Changing a nanobody against a peptidase A2 domain protein

The surface this nanobody covers is made of strands, neighbouring loops and part of a helix, and it carries many glutamate and aspartate side chains. It belongs to a peptidase A2 domain-containing protein from candidate division MSBL1, and the sequence shown may be just one domain of it. All structures and effects here come from computation, and none is measured in an experiment.

Target: MDYDKDYFSKKPAPFLEVEISDPKSIQTTSEDAILDSGSFISTIPPHIAEELPLTIRGNPIPIYGELKETVYVCLSFLEFSFYKRIALWKLPKGHAVIGRDILNELKVVLDGKNFNFEIIDC

Starting nanobody: QVQLQESGGGLVQPGGSLRLSCAASGSIISSYLTGWYRQPPGKQREWVATIRRDGSTAYADSVKGRFAISRDNAKNTVYLQMNDLKPEDTAVYYCNANRRGDRSWGQGTQVTVSS

The two are predicted to dock like this:
């Protein structure tokens, strides 16, 4: 899979298209997500909760000193599906983040020299 | 920046059909997640349909089986074929292009379904 080569003015980054759904609904939406091993939790932009009937779950969690609501979702990409409690977070670009809550269940190869990546197995 | 222009809206009787077009300029539309949204009178904007980069599609339950989203890469255009229109389909329809969470919207086209 190729890195997105236009992210932050030619700082290529590992993006992939993900599907997001409420676990109790068949409605889905799509979003671009960055693979980010520096994030302890996966995130989606809050406007997705306006597009889907997502269930707010549990107590808000602190991220950089601010409490963020969490939602229980099915997050899918390639052949994989993950049922996770993830954070609603508005990044400047509005994309999603695949954090260590998901990445630690995968084998991922980041080939920064060739600007590609591979997700080998779950 | 991708720029989007919707067209094809109008007044139609219940049971009728319309085809909306979303012409893109300034970038290649197939490099985006693209979709249609609508805003009924006095209501919030709602998702209608999505076409993904690989050409796969998704639909809101309220339009499944009646609406079809498609893309013509040679014309840099996304379409929404709307069949069996109902009064509740009355709305301003917006095209949306999303890349890396960076969203672009068209100006909208009015669809009115009335007897």
């Amino acid at each position: 899979m190729d890195y997105d080569k236009d992210y932050f003015s030619k700082k290529p980054a590992p993006f992939l298209e993900v599907e997001i759904s409420d676990p109790k609904s068949i409605q889905t939406t799509s979003e671009d997500a960055i693979l980010d091993s520096g994030s302890f939790i996966s995130t989606i932009p809050p406007h997705i909760a306006e597009e889907l009937p997502l269930t707010i779950r549990g107590n808000p969690i602190p991220i950089y000193g601010e409490l963020k609501e969490t939602v229980y979702v099915c997050l899918s990409f390639l052949e994989f599906s993950f049922y996770k409690r993830i954070a609603l977070w508005k990044l400047p670009k509005g994309h999603a983040v695949i954090g260590r809550d998901i990445l630690n269940e995968l084998k991922v190869v980041l080939d920064g020299k060739n600007f590609n990546f591979e997700i080998i197995d779950c | 920046q991708v720029q989007l222009q919707e067209s094809g809206g109008g007044l139609v009787q219940p049971g009728g059909s319309l085809r909306l077009s979303c012409a893109a300029s300034g970038s290649i539309i197939s490099s985006y997640l693209t979709g249609w949204y609508r805003q009924p009178p006095g209501k919030q904007r709602e998702w209608v349909a999505t076409i993904r980069r690989d050409g796969s599609t998704a639909y809101a339950d309220s339009v499944k089986g009646r609406f079809a989203i498609s893309r013509d890469n040679a014309k840099n255009t996304v379409y929404l074929q709307m069949n069996d229109l109902k009064p509740e389909d009355t709305a301003v329809y917006y095209c949306n292009a999303n890349r890396r969470g960076d969203r672009s919207w068209g100006q909208g086209t009015q669809v009115t379904v009335s007897s």

Residues are numbered sequentially along each chain, not by an antibody scheme. Each candidate carries one change to the nanobody and is compared with the parent sequence, meaning the best design so far. The first parent is the starting nanobody, which has no reliable modelled position on the target.

What happens with R100Y, in the nanobody's CDR3 loop?

Result: Predicted affinity decreases. An aromatic ring replaces a positive charge that could plausibly suit an acidic surface. Neither version docks reliably, however, so no contact confirms that reading. Arg100 stays.

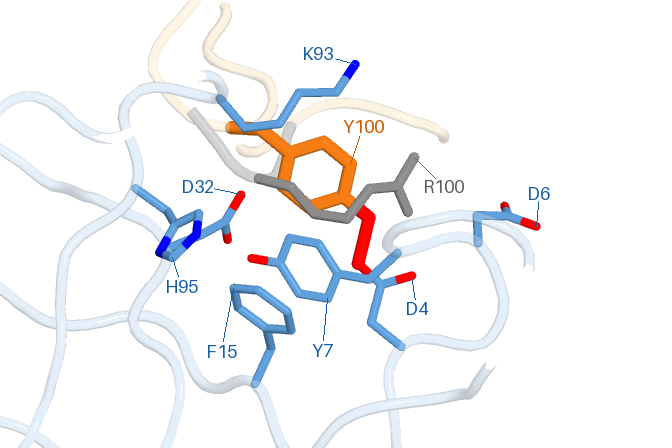
R100Y near target Asp4, Tyr7, Phe15 and Asp32, with the old side chain in gray, the new one in orange and target residues in blue. These views use one predicted model apiece and draw its polar contacts as dashes; the text goes by what most predictions agree on, which may be fewer bonds.

How does L33F, in CDR1, compare?

Result: The candidate ranks about level with the parent sequence. With Leu33 the placement is uncertain, whereas Phe33 rests against target Glu17, Ser30 and Glu31. The larger hydrophobic side chain finds a seat without improving the ranking, and the change is not kept.

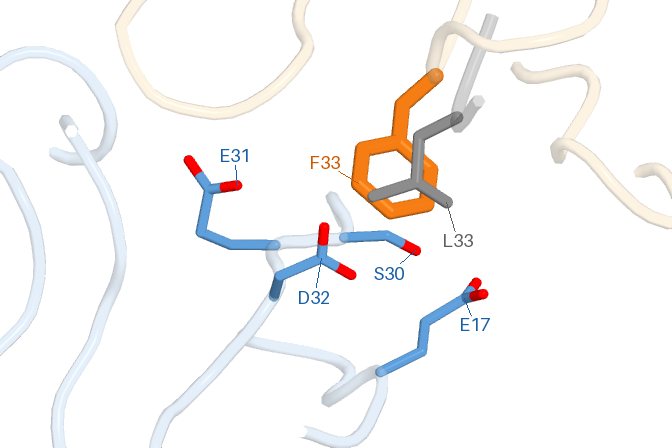
L33F beside target Glu17, Ser30, Glu31 and Asp32.

What does N98S do in CDR3?

Result: It ranks lower. Serine is polar like asparagine but shorter, so it may fall short of a hydrogen-bond partner. That is only a guess, since both complexes are uncertain. Asn98 remains.

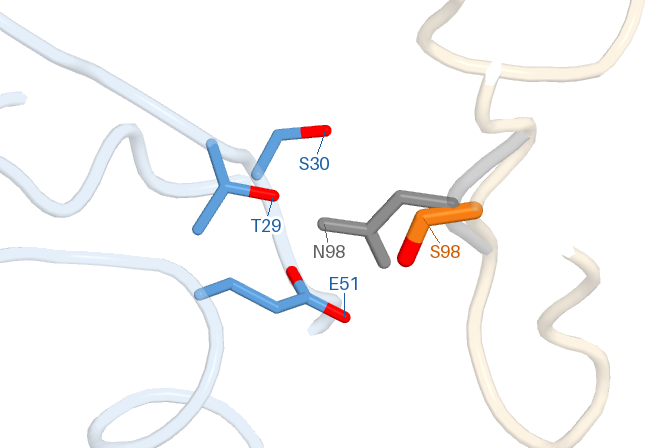
N98S with target Thr29, Ser30 and Glu51, the old binder laid onto the new pose.

What is the effect of R52D, in CDR2?

Result: The charge reversal decreases predicted affinity. No dependable contacts are available before or after, though a new carboxylate could be repelled by the target's own acidic groups. The parent sequence is unchanged.

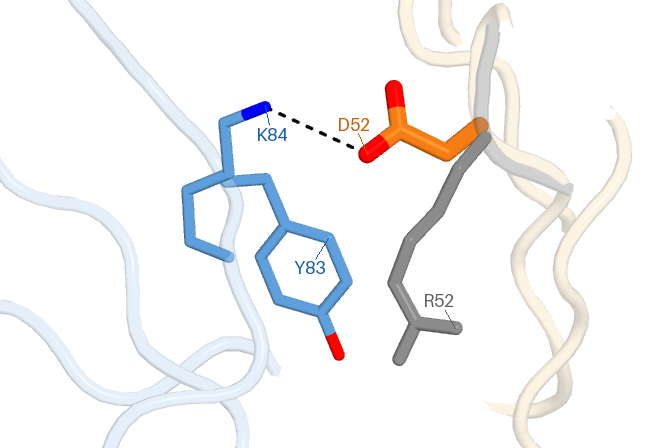
R52D with target Tyr83 and Lys84, the old binder laid onto the new pose.

How does R52T fare at the same position?

Result: This candidate also ranks lower, again without a settled placement. Threonine is neutral, so repulsion cannot account for both outcomes. The loss of arginine's positive charge or long reach would fit both, and Arg52 is retained.

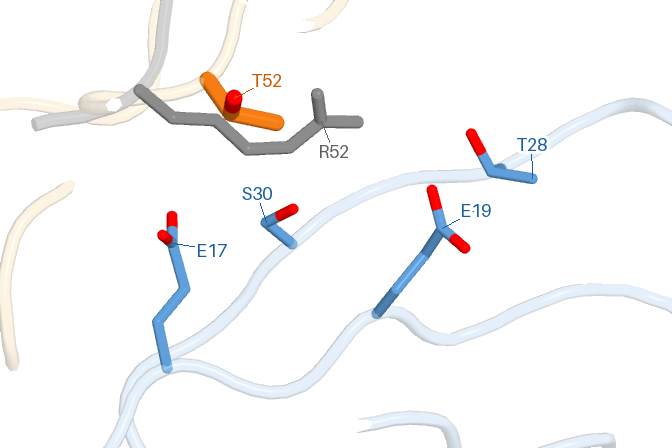
R52T near target Glu17, Glu19, Thr28 and Ser30.

What follows from D102Y, in CDR3?

Result: Predicted affinity goes down. A small acidic side chain becomes a bulky aromatic one, and docking is unresolved with either, leaving the cause open. Removing a negative charge is evidently not enough here, and Asp102 stays.

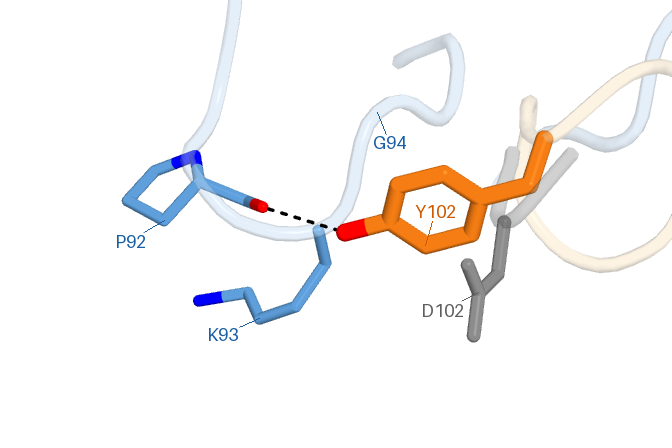
D102Y near target Pro92, Lys93 and Gly94.

Where does A58F, in CDR2, rank?

Result: Below the parent sequence. A phenyl ring needs much more room than alanine's methyl group, so crowding is possible, but neither model is firm enough to show it. The change is dropped.

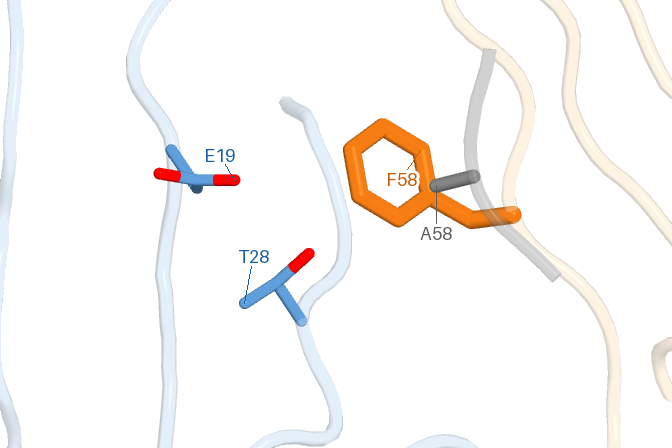
A58F near target Glu19 and Thr28.

What happens with R53K, also in CDR2?

Result: A decrease in predicted affinity follows, although the charge is preserved. Arginine's flat guanidinium group offers more ways to hydrogen bond than lysine's amine, which may matter. There are no trustworthy contacts to check this against. Arg53 is kept.

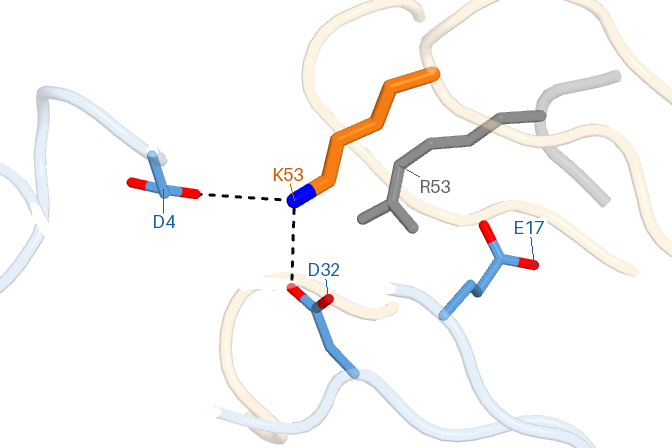
R53K near target Asp4, Glu17 and Asp32.

How does R100K compare, back in CDR3?

Result: It ranks lower, and the placement remains uncertain. Since both lysine and tyrosine fall behind arginine, the position seems to favor the combination of charge and a flat end group. The starting nanobody is still the parent sequence.

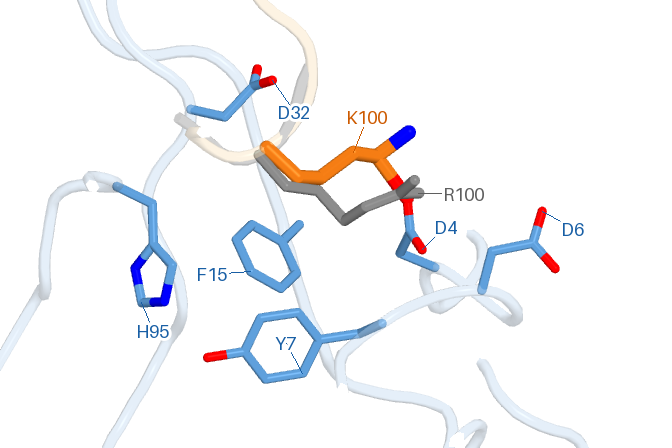
R100K near target Asp4, Tyr7, Phe15 and Asp32.

What does L33I do in CDR1?

Result: Predicted affinity increases. Where the leucine version has no dependable placement, Ile33 sits against target Glu17, Ser30 and Glu31. The two side chains are isomers, which points to shape: isoleucine branches next to the backbone and may fit the carbon-bearing parts of these polar residues more snugly. Phenylalanine reaches the same residues without this gain. L33I is carried forward.

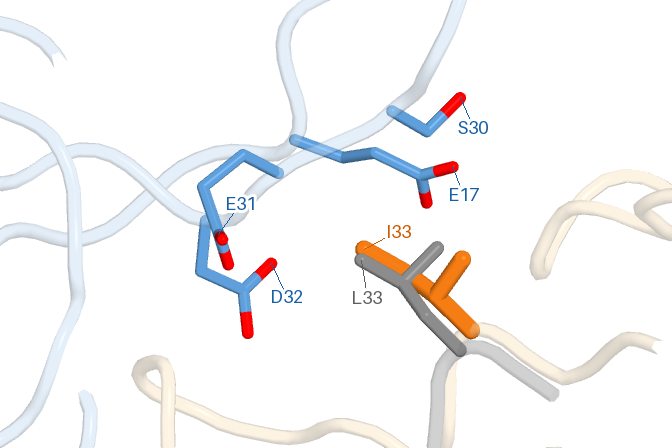
L33I beside target Glu17, Ser30, Glu31 and Asp32.

What is the effect of T50I, in CDR2?

Result: The candidate ranks higher. Thr50 has no consistent contact with the target, while Ile50 lies against target Ser30. The change keeps the branched shape and adds nonpolar reach, perhaps closing a gap. Elsewhere, packing against target Gln27 passes from the nanobody's framework Trp47 to its Asp61, so a shift across the interface may contribute. T50I joins the parent sequence.

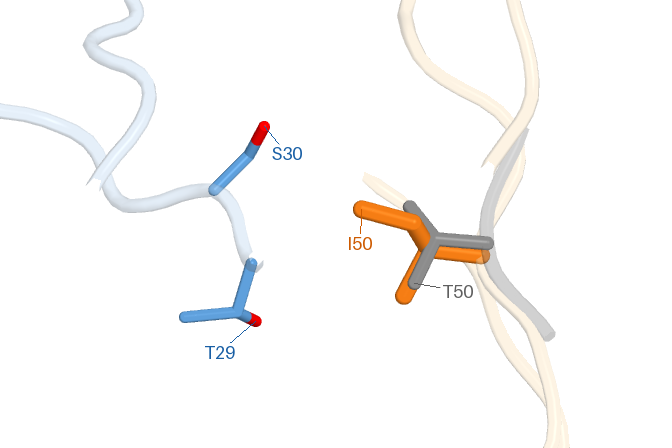
T50I beside target Thr29 and Ser30.

How does I33L, restoring the original CDR1 residue, fare now?

Result: Predicted affinity decreases sharply. Isoleucine's packing against target Glu17, Ser30 and Glu31 gives way to a complex that cannot be placed reliably. Nanobody Ile50 therefore does not make up for the loss, and Ile33 stays.

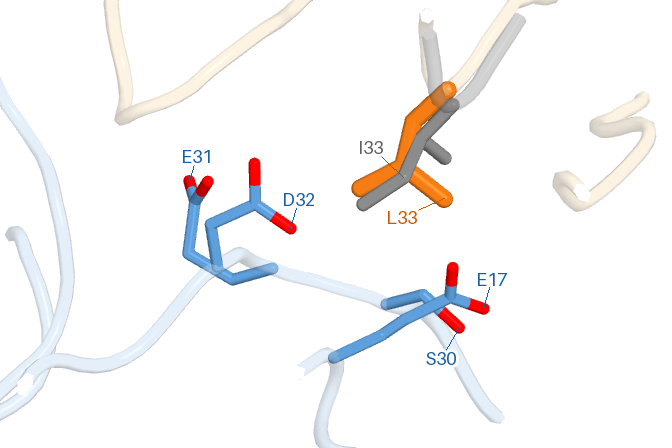
I33L beside target Glu17, Ser30, Glu31 and Asp32.

What follows from A58S, in CDR2?

Result: It ranks above the parent sequence. Alanine and serine both only graze target Thr28, so the contacts do not explain the gain. A small hydroxyl-bearing side chain may suit this polar neighbour, which would also fit the lower rank of phenylalanine in the starting nanobody. A58S is adopted.

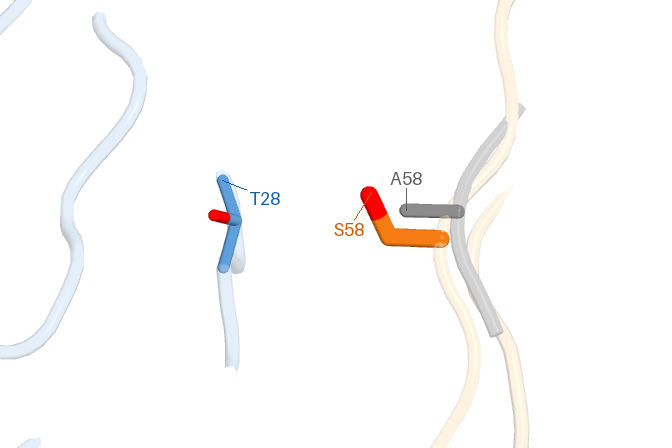
A58S beside target Thr28.

What happens with D54S, in the same loop?

Result: There is an increase in predicted affinity. Neither Asp54 nor Ser54 keeps in touch with the target, so the effect is presumably indirect. Removing a negative charge could ease repulsion from the acidic surface, or leave the nanobody's nearby Arg52 and Arg53 freer to engage it. D54S enters the parent sequence.

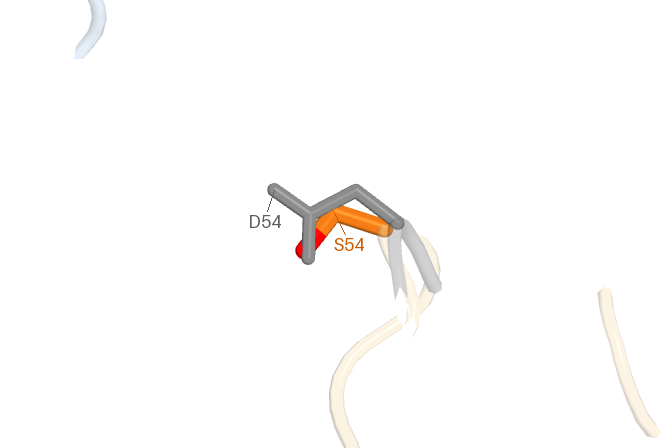
D54S, with no target residue close enough to be drawn.

Where does I33D, in CDR1, rank?

Result: Far lower. Ile33 nestles against target Glu17, Ser30 and Glu31, and with aspartate the model no longer settles. The change removes nonpolar packing and would put a negative charge beside the glutamates, though leucine shows that a large drop can occur without any charge. It is not kept.

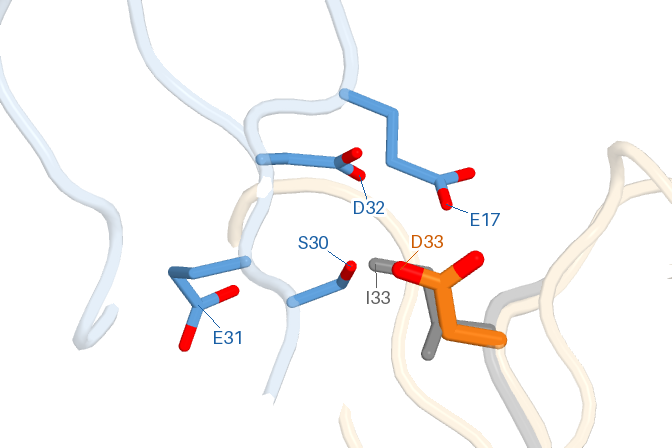
I33D with target Glu17, Ser30, Glu31 and Asp32, the variant laid onto the earlier design's pose.

What does R103K do in CDR3?

Result: Predicted affinity is essentially unchanged. Arg103 forms a salt bridge with target Glu31 and both hydrogen bonds to and leans on target His47. Lysine keeps the hydrogen bond, loses the packing and bridges to target Glu51 instead. With another acidic partner in reach, either positive side chain seems to serve. The parent sequence keeps Arg103.

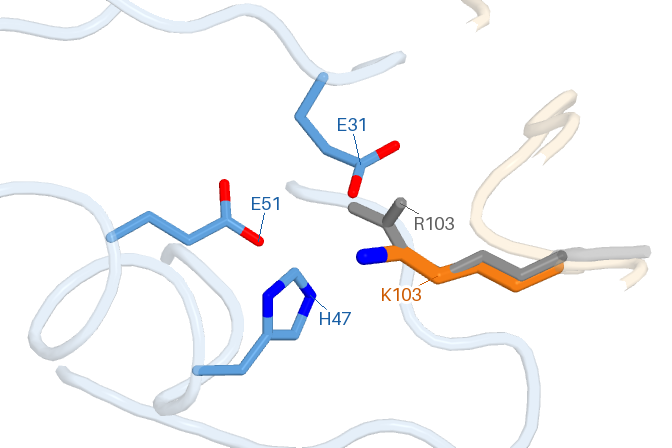
R103K among target Glu31, His47 and Glu51.

How does I28P, in CDR1, compare?

Result: The two rank about the same. Neither isoleucine nor proline makes a lasting target contact here, and the loop appears to tolerate proline's backbone restraint. Nanobody Ile50 loses its packing against target Thr29, with no clear net cost. The change is not carried forward.

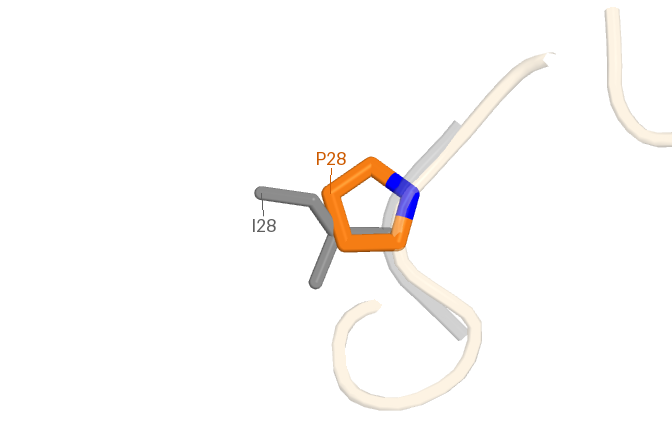
I28P, with no target residue near enough to be drawn.

What is the effect of I33R, in CDR1?

Result: The candidate ranks much lower. Isoleucine's contacts with target Glu17, Ser30 and Glu31 give way to an uncertain placement. Arginine might seem a natural partner for glutamates, but the variants at this position together suggest that hydrophobic fit matters more than charge. Ile33 is retained.

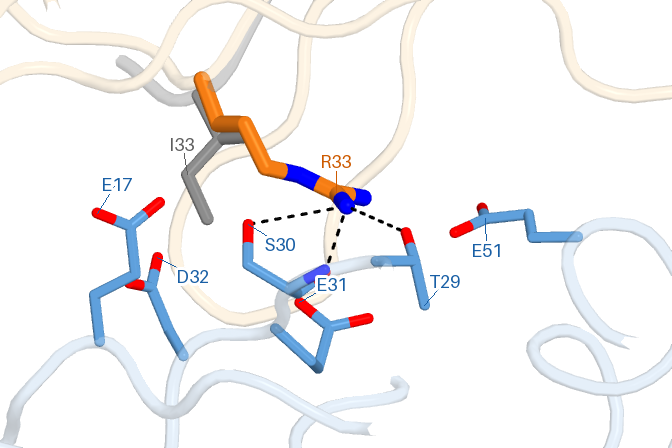
I33R among target Glu17, Ser30, Glu31, Asp32 and Glu51.

The best design overall is the candidate made by D54S, which also carries L33I, T50I and A58S. It ranks far above the starting nanobody, and its interface is predicted with moderate confidence.

Final nanobody: QVQLQESGGGLVQPGGSLRLSCAASGSIISSYITGWYRQPPGKQREWVAIIRRSGSTSYADSVKGRFAISRDNAKNTVYLQMNDLKPEDTAVYYCNANRRGDRSWGQGTQVTVSS

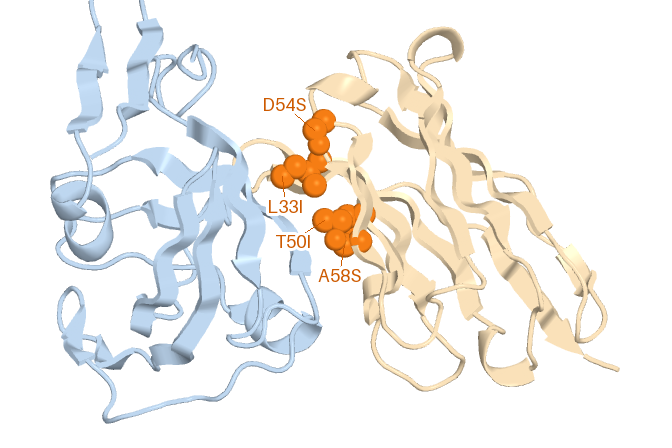
The whole final complex, with the target in pale blue, the binder in pale orange and the side chains that differ from the start as orange spheres.

The predictions favor branched hydrophobic side chains against the target strand around Ser30. Nanobody Ile33, on target Glu17, Ser30 and Glu31, is the clearest requirement, and nanobody Ile50 adds packing on target Thr29 and Ser30. Position 58 favors a small polar residue, and in the final model its serine hydrogen bonds to target Thr28.

Around this packing, the models favor arginines facing the target's acids. Nanobody Arg52 forms a salt bridge with target Glu19, hydrogen bonds to Thr28 and Ser30, and packs against Glu17 and Ser30. Nanobody Arg53 pairs with target Glu17 and Asp32. Nanobody Arg100 pairs with target Asp4 and lies against Tyr7 and Phe15. These contacts may explain why replacements rank lower, although those were tried only in the unreliably docked starting nanobody. At position 103, arginine and lysine rank alike.

Hydrogen bonds complete the modelled interface, from nanobody Asn98 to target Glu31 and between the backbones of nanobody Asp102 and target Lys93. In the framework, which is not varied here, Tyr37 and Trp47 meet target Glu51, and Asp61 meets target Gln27.

The predictions argue against leucine, aspartate or arginine at nanobody position 33, a bulky ring at 58 or 102, serine at 98, and giving up arginine at 52, 53 or 100. At 54 they favor neutral serine over aspartate, even without direct contact with the target.